User: The target is a copper-exporting protein from an Erysipelotrichaceae bacterium, possibly one domain of it.

Target sequence: MISKKISIKGMHCSHCAGLINIELYSIKEVMDVKVDIRDQQAIVRLKQDIDNALLIRAVEKAGYMVEFIS

Starting nanobody: QVQLQESGGGLVQPGGSLRLSCAASGDFDSIDFVGWYRQAPGHQRELVAVKYKGGGARYTESVKGRFTISRDNARKMVYLQMNSLKPEDTAVYYCNALRLIVRGSIVTAYPYWGQGTQVTVSS

Backbone model:
Amino acid sequence: MISKKISIKGMHCSHCAGLINIELYSIKEVMDVKVDIRDQQAIVRLKQDIDNALLIRAVEKAGYMVEFIS
Amino acid sequence: QVQLQESGGGLVQPGGSLRLSCAASGDFDSIDFVGWYRQAPGHQRELVAVKYKGGGARYTESVKGRFTISRDNARKMVYLQMNSLKPEDTAVYYCNALRLIVRGSIVTAYPYWGQGTQVTVSS
């Protein structure tokens, strides 16, 4: 199980966090997502490693910008 | 707990219409988002439509103006009305529900999935 932290710009409310959750859960390897609105981060737990581009696309589809992934 | 079962898929001609239904059992009132995803062979699953419990809907660009998501809380149903269908809409369609738990600044989502219903658009 692998954990990645996605730093996200422009996330202001719980509904915004919900949209990000929705798009991340479209990725079948995603097991768990926690979003911190104050810290502007999503922590994603994965069944196996995936290309970060998939995570970036999901966040962008939700309407937000990824700053970096660690 | 929430269980979801899709129905209403089938074969339809290009330009036709189809209405998908998703029956929920369990604690549907606690669900914050309902949605439809689709997956064509050889493709990733993609979000098609999502609707907030207290608000509006969002659609992927390729279906805007053609598809409408709706939610009937009394009947515990989610629907997807699909109009002006195209061959590229051919996929297995999945009903989805998300429950959000908010504690301070932390939002955790709990997803529930149906088993899928096939939609095929061809002449």
């Amino acid at each position: 199980m692998i954990s990645k932290k996605i730093s996200i710009k422009g996330m202001h409310c719980s509904h915004c966090a919900g949209l990000i959750n929705i798009e991340l859960y479209s990725i079948k390897e995603v097991m768990d997502v926690k979003v911190d609105i104050r810290d502007q981060q999503a922590i994603v737990r994965l069944k196996q490693d995936i290309d970060n581009a998939l995570l970036i696309r999901a966040v962008e589809k939700a309407g937000y910008m990824v700053e970096f992934i660690s | 707990q929430v269980q979801l079962q899709e129905s209403g898929g089938g074969l339809v001609q290009p330009g036709g219409s189809l209405r998908l239904s998703c029956a929920a059992s369990g604690d549907f009132d606690s669900i914050d988002f309902v949605g439809w995803y689709r997956q064509a062979p050889g493709h990733q699953r993609e979000l098609v439509a999502v609707k907030y419990k207290g608000g509006g809907a969002r659609y992927t660009e390729s279906v805007k103006g053609r598809f409408t998501i709706s939610r009937d809380n009394a009947r515990k149903m989610v629907y997807l009305q699909m109009n002006s269908l195209k061959p590229e809409d051919t996929a297995v369609y999945y009903c989805n529900a998300l429950r959000l738990i908010v504690r301070g600044s932390i939002v955790t989502a709990y997803p529930y999935w149906g088993q899928g219903t096939q939609v095929t658009v061809s002449s």

All structures and binding outcomes here are computed predictions, not assay results.

With each chain numbered sequentially, should the mutant with phenylalanine in place of binder Leu100 be considered a gain-of-binding variant?

Reply: No, it is predicted to lose binding. Both side chains at this CDR3 position rest against target Gly18, so the contacts don't explain the loss. The ring may be too bulky against the helix.

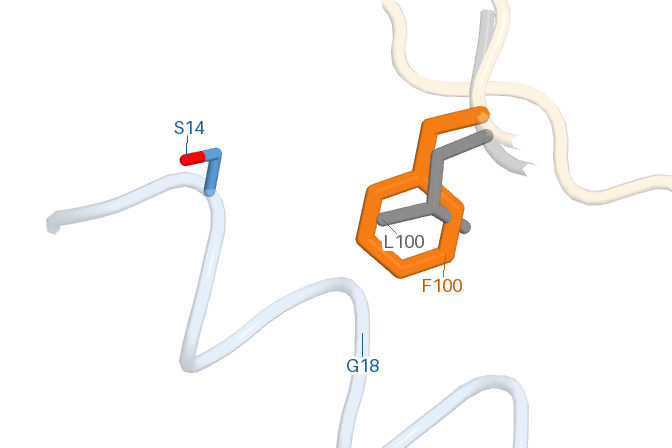
Phenylalanine (orange) in place of Leu100 (gray), with target Ser14 and Gly18 (blue). Here and below, any dashes link polar atoms that lie close in one sampled model; the text goes by what most predictions agree on, which may be fewer bonds.

User: Is binding preserved with isoleucine in place of Leu98?

Reply: No, predicted binding is reduced. This CDR3 leucine touches target Ile22 and Tyr25, while isoleucine reaches only Ile22. Branching next to the backbone may fit this spot poorly.

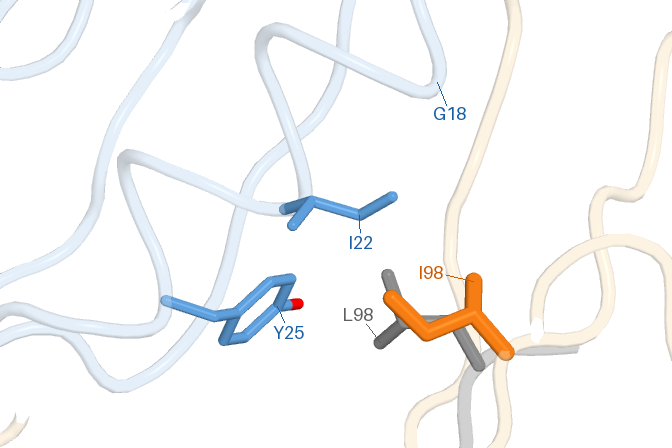
Isoleucine in place of Leu98, with target Gly18, Ile22 and Tyr25.

User: How does valine in place of Ser105 affect the thermodynamic favourability of binding?

Reply: It is predicted to go down. This CDR3 serine hydrogen-bonds to target Asp36, pairs backbones with Ile37 and leans on Arg38. Valine keeps the last two contacts but has no hydroxyl for Asp36, and seemingly offers nothing in return.

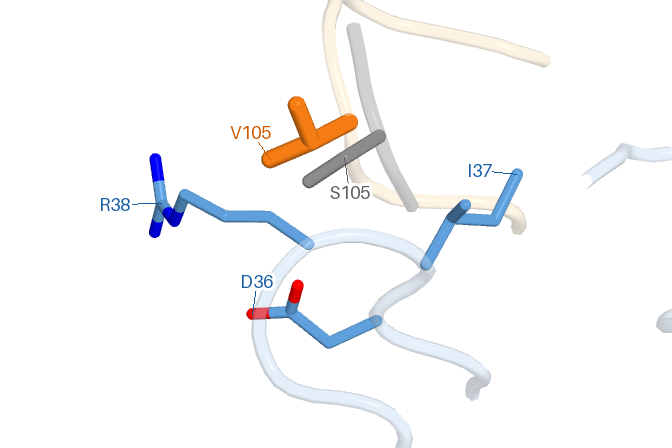
Valine in place of Ser105, with target Asp36, Ile37 and Arg38.

User: Is methionine in place of Leu98, with valine in place of Pro111, harmful or helpful?

Reply: Helpful, the predictions suggest, and this mutant becomes the parent. Methionine keeps target Ile22 and Tyr25 and adds Asn21, while valine, also in CDR3, meets Tyr25 as proline does. Elsewhere, binder Thr108 gains target Lys34 and binder Ala109 loses its packing against Asn21. This mutant alone cannot show which edit matters.

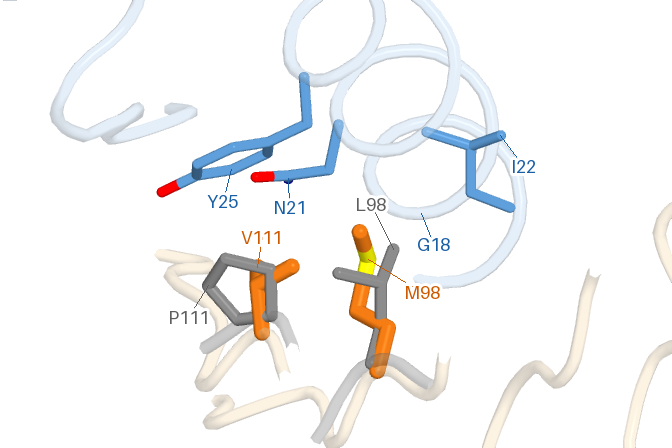
Methionine and valine in place of Leu98 and Pro111, with target Asn21, Ile22 and Tyr25.

User: Evaluate arginine in place of Met98 with asparagine in place of Ala109: better binder, worse binder, or equivalent?

Reply: A far worse binder, as modelled. In the parent, methionine lies against target Asn21, Ile22 and Tyr25, and alanine just grazes Asn21 and Tyr25. The mutant cannot be placed reliably. Buried charge or crowding could be responsible.

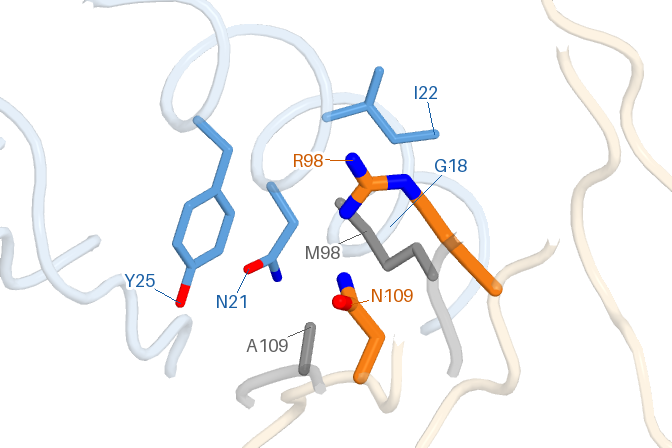
Arginine and asparagine in place of Met98 and Ala109, with target Asn21, Ile22 and Tyr25.

User: Should leucine in place of Met98 count as a gain-of-binding edit?

Reply: No, predicted binding is about neutral, so methionine stays. Leucine holds target Asn21 and Ile22 and gives up Tyr25 at little cost. Since this restores the original residue, the earlier gain probably owes more to binder Val111.

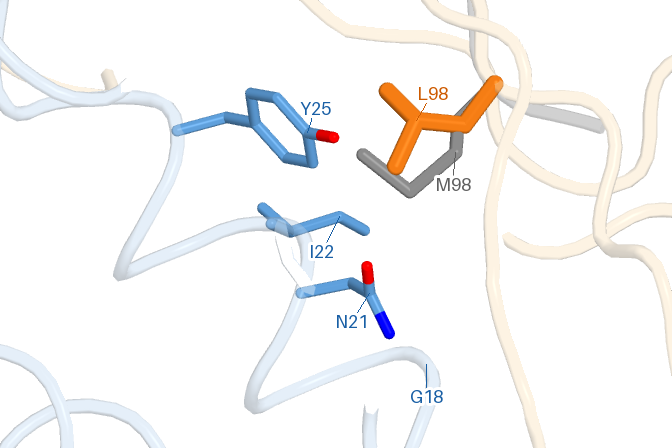
Leucine in place of Met98, with target Asn21, Ile22 and Tyr25.

User: Is binding preserved with proline in place of Ser105?

Reply: Yes, essentially preserved in the prediction, and the parent is unchanged. Like valine, proline loses the bond to target Asp36 while keeping Ile37 and Arg38. Its ring may compensate by holding the loop in a suitable shape.

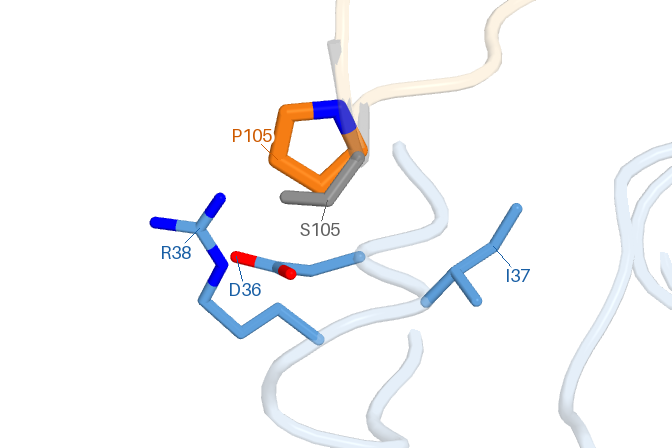
Proline in place of Ser105, with target Asp36, Ile37 and Arg38.

User: How is the favourability of binding affected by valine in place of Ile106?

Reply: It is computed to be about unaffected, and isoleucine stays. Either CDR3 residue lies across target Lys34 and Asp36, so the extra carbon seems dispensable.

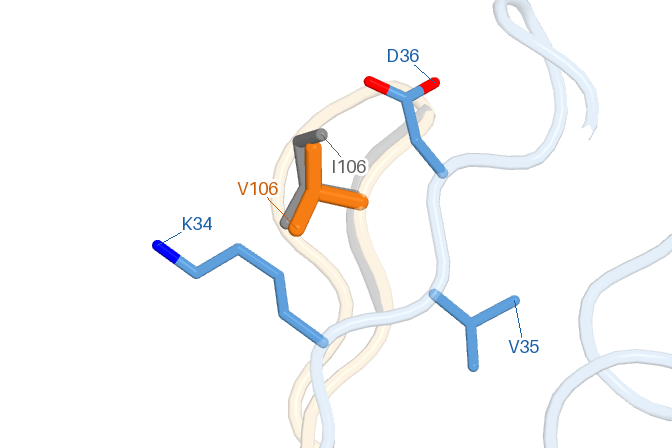
Valine in place of Ile106, with target Lys34, Val35 and Asp36.

User: Is aspartate in place of Tyr110 harmful or helpful?

Reply: Helpful, according to the prediction, and the edit joins the parent. Neither residue at this CDR3 position touches the target consistently, so contacts don't explain the gain. An effect on loop shape or overall charge is possible.

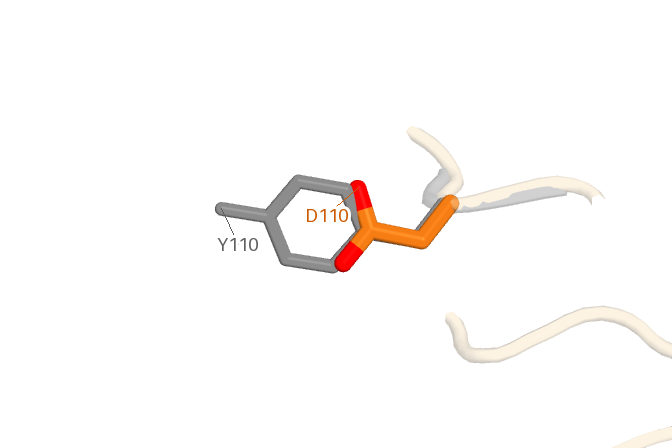
Aspartate in place of Tyr110, with no target residue close enough to draw.

User: Evaluate lysine in place of Arg58: better, worse, or equivalent?

Reply: Equivalent in predicted binding, so arginine stays. This CDR2 arginine touches target Leu19 and hydrogen-bonds to the backbone of Lys61. Lysine keeps only the hydrogen bond, which suggests that it is the more useful contact.

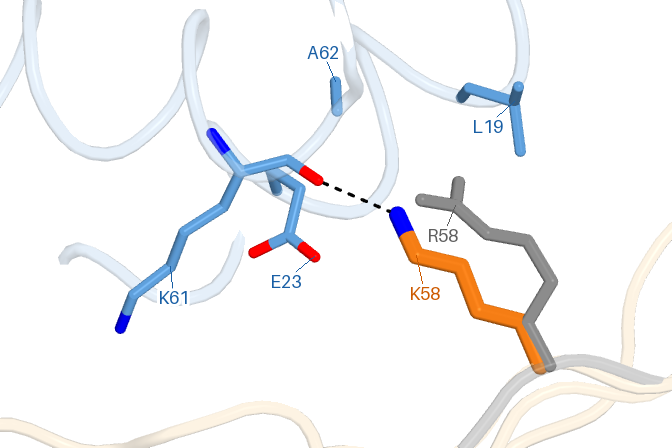
Lysine in place of Arg58, with target Leu19, Glu23, Lys61 and Ala62.

User: Should the mutant with glycine in place of Ser105 be considered a gain-of-binding variant?

Reply: No, it is expected to lose binding. Glycine retains the backbone bond with target Ile37 but loses both Asp36 and Arg38. It may also loosen a loop that proline would stiffen.

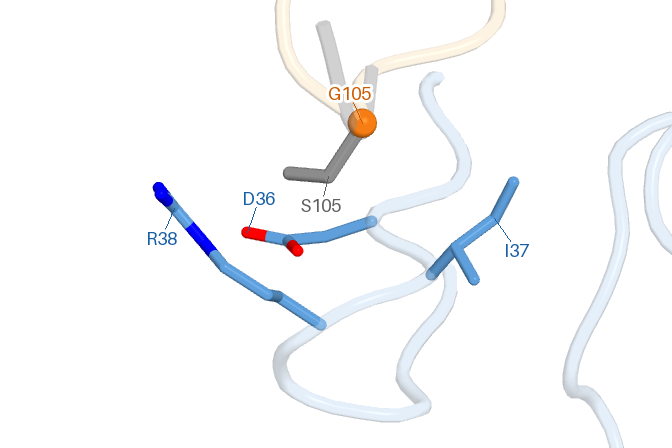
Glycine in place of Ser105, with target Asp36, Ile37 and Arg38.

User: Is binding preserved with isoleucine in place of Tyr52?

Reply: Yes, modelled binding is essentially preserved, and the parent keeps tyrosine. Both residues at this CDR2 position sit against target His15, so an aromatic ring appears unnecessary.

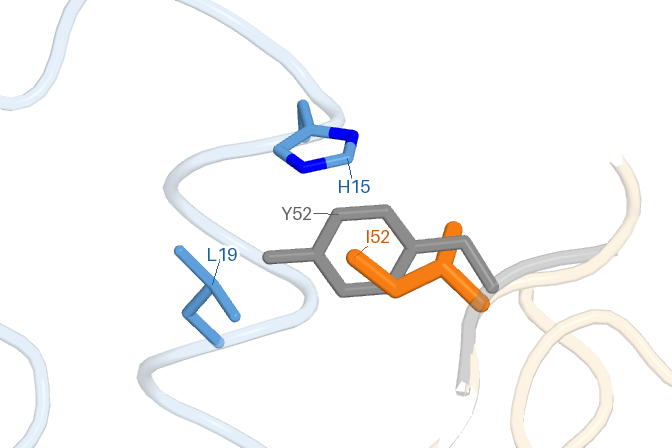
Isoleucine in place of Tyr52, with target His15 and Leu19.

User: How do phenylalanine in place of Arg58 and arginine in place of Ile106 together affect the favourability of binding?

Reply: It drops sharply in the prediction. Phenylalanine loses target Leu19 and the Lys61 backbone bond, merely brushing Glu23 and Lys61. Arginine trades packing against target Lys34 and Asp36 for a positive charge near Lys34, which probably repels it. Either edit could account for the loss.

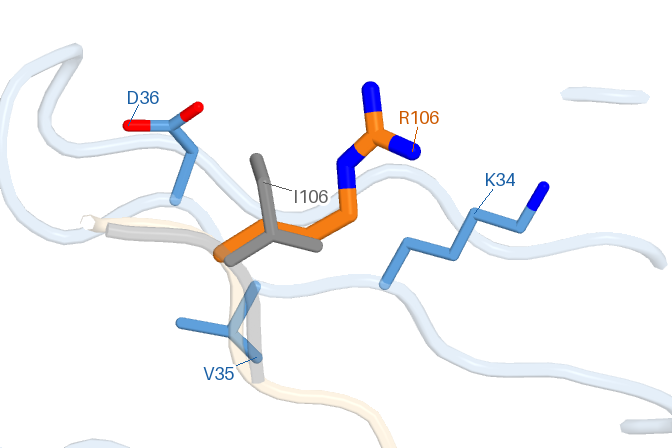
Arginine in place of Ile106, with target Lys34, Val35 and Asp36.

User: Is leucine in place of Val107 harmful or helpful?

Reply: Harmful, as computed. This CDR3 valine nestles among target Ser14, Ala17 and Ile37 and pairs backbones with Val35. Leucine keeps all but Ile37, and binder Met98 also loses target Asn21. The longer side chain may fit the hollow poorly and shift the loop.

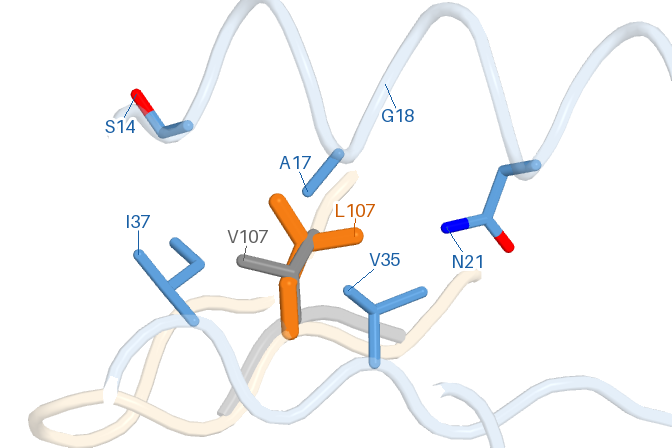
Leucine in place of Val107, with target Ser14, Ala17, Val35 and Ile37.

User: Evaluate tyrosine in place of Ala109: better binder, worse binder, or equivalent?

Reply: A much worse binder, by prediction. This CDR3 alanine only skims target Asn21 and Tyr25, yet with tyrosine no dependable bound arrangement emerges. Light contact need not mean spare room, and the ring probably crowds the helix.

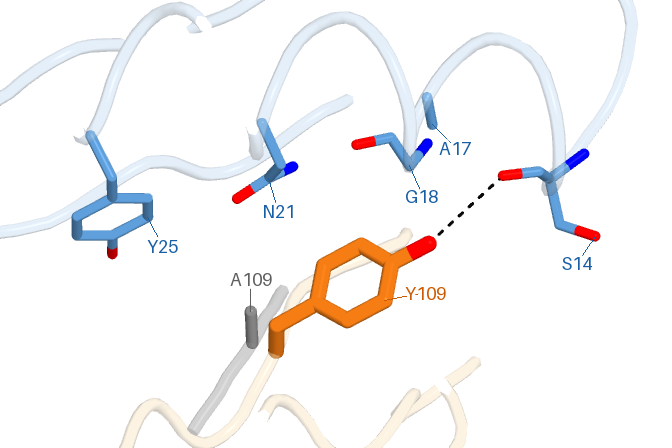
Tyrosine in place of Ala109, with target Ala17, Gly18, Asn21 and Tyr25.

User: Should isoleucine in place of Arg58 count as a gain-of-binding edit?

Reply: No, it loses predicted binding. Isoleucine hardly reaches target Leu19, and its side chain cannot hydrogen-bond to the Lys61 backbone. Since lysine is tolerated, the position seems to favour a long, positively charged hydrogen-bond donor.

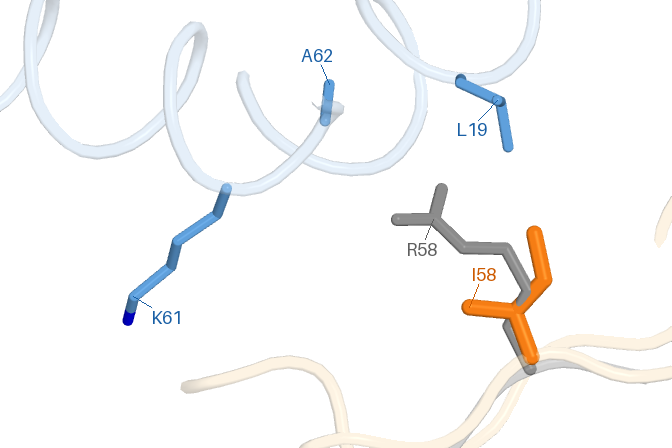
Isoleucine in place of Arg58, with target Leu19, Lys61 and Ala62.

User: Is binding preserved with aspartate in place of Val107?

Reply: No, it is predicted to be greatly reduced. Valine fills the space between target Ser14, Ala17 and Ile37, whereas the mutant's placement is too uncertain to assign contacts. Stripping water from a carboxylate to enter that largely nonpolar hollow is probably costly.

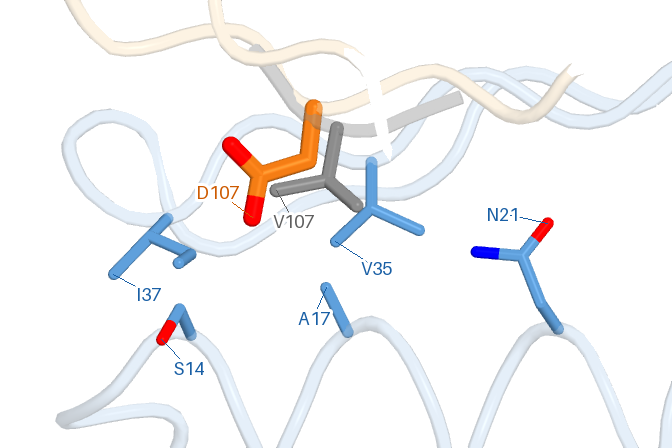
Aspartate in place of Val107, with target Ser14, Ala17, Val35 and Ile37.

User: How is the favourability of binding affected by aspartate in place of Tyr52?

Reply: It goes up greatly in the prediction, making this mutant the parent. Aspartate touches target His15 as tyrosine does, and binder Phe33 picks up a contact with that histidine. A short acidic side chain may complement the imidazole ring in a way that tyrosine and isoleucine cannot, though no hydrogen bond or salt bridge is evident.

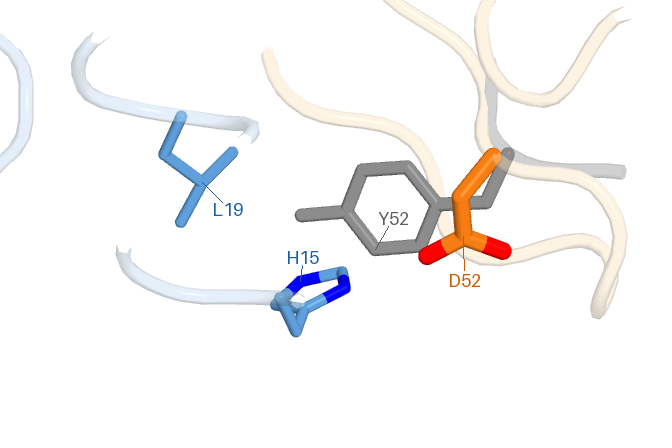
Aspartate in place of Tyr52, with target His15 and Leu19.

User: Which design is best overall?

Reply: The one carrying Asp52, Met98, Asp110 and Val111, which has a confidently modelled interface and is predicted to bind far better than the starting nanobody.

Its sequence: QVQLQESGGGLVQPGGSLRLSCAASGDFDSIDFVGWYRQAPGHQRELVAVKDKGGGARYTESVKGRFTISRDNARKMVYLQMNSLKPEDTAVYYCNAMRLIVRGSIVTADVYWGQGTQVTVSS

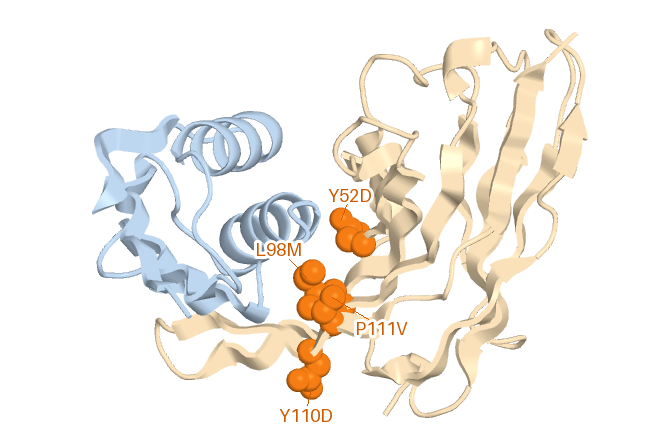
The final complex, with the target pale blue, the binder pale orange and side chains that differ from the start as orange spheres.

User: What does this target want from a binder?

Reply: The predictions favour nonpolar cover for the target helix bearing Gly18, Ile22 and Tyr25. On the binder, that means methionine or leucine at 98, leucine at 100 and valine at 111. Binder Phe33, Leu47, Val50 and Trp113 add packing, and Tyr37 and Arg45 hydrogen-bond to the target backbone, though no mutant tests these.

Along the target strand, they favour backbone pairing through binder positions 105 and 107, with serine or proline at 105, isoleucine or valine at 106 and a compact valine at 107. In CDR2, they favour aspartate at 52, beside target His15, and arginine or lysine at 58, reaching the target backbone around Lys61 and Ala62. Aspartate at 110 helps without a steady contact.

They disfavour extra bulk at 100, 107 and 109, negative charge at 107, isoleucine at 58 or 98, and valine or glycine at 105. Arginine at 98 or 106, phenylalanine at 58 and asparagine at 109 are also suspect, but each appears only alongside another edit.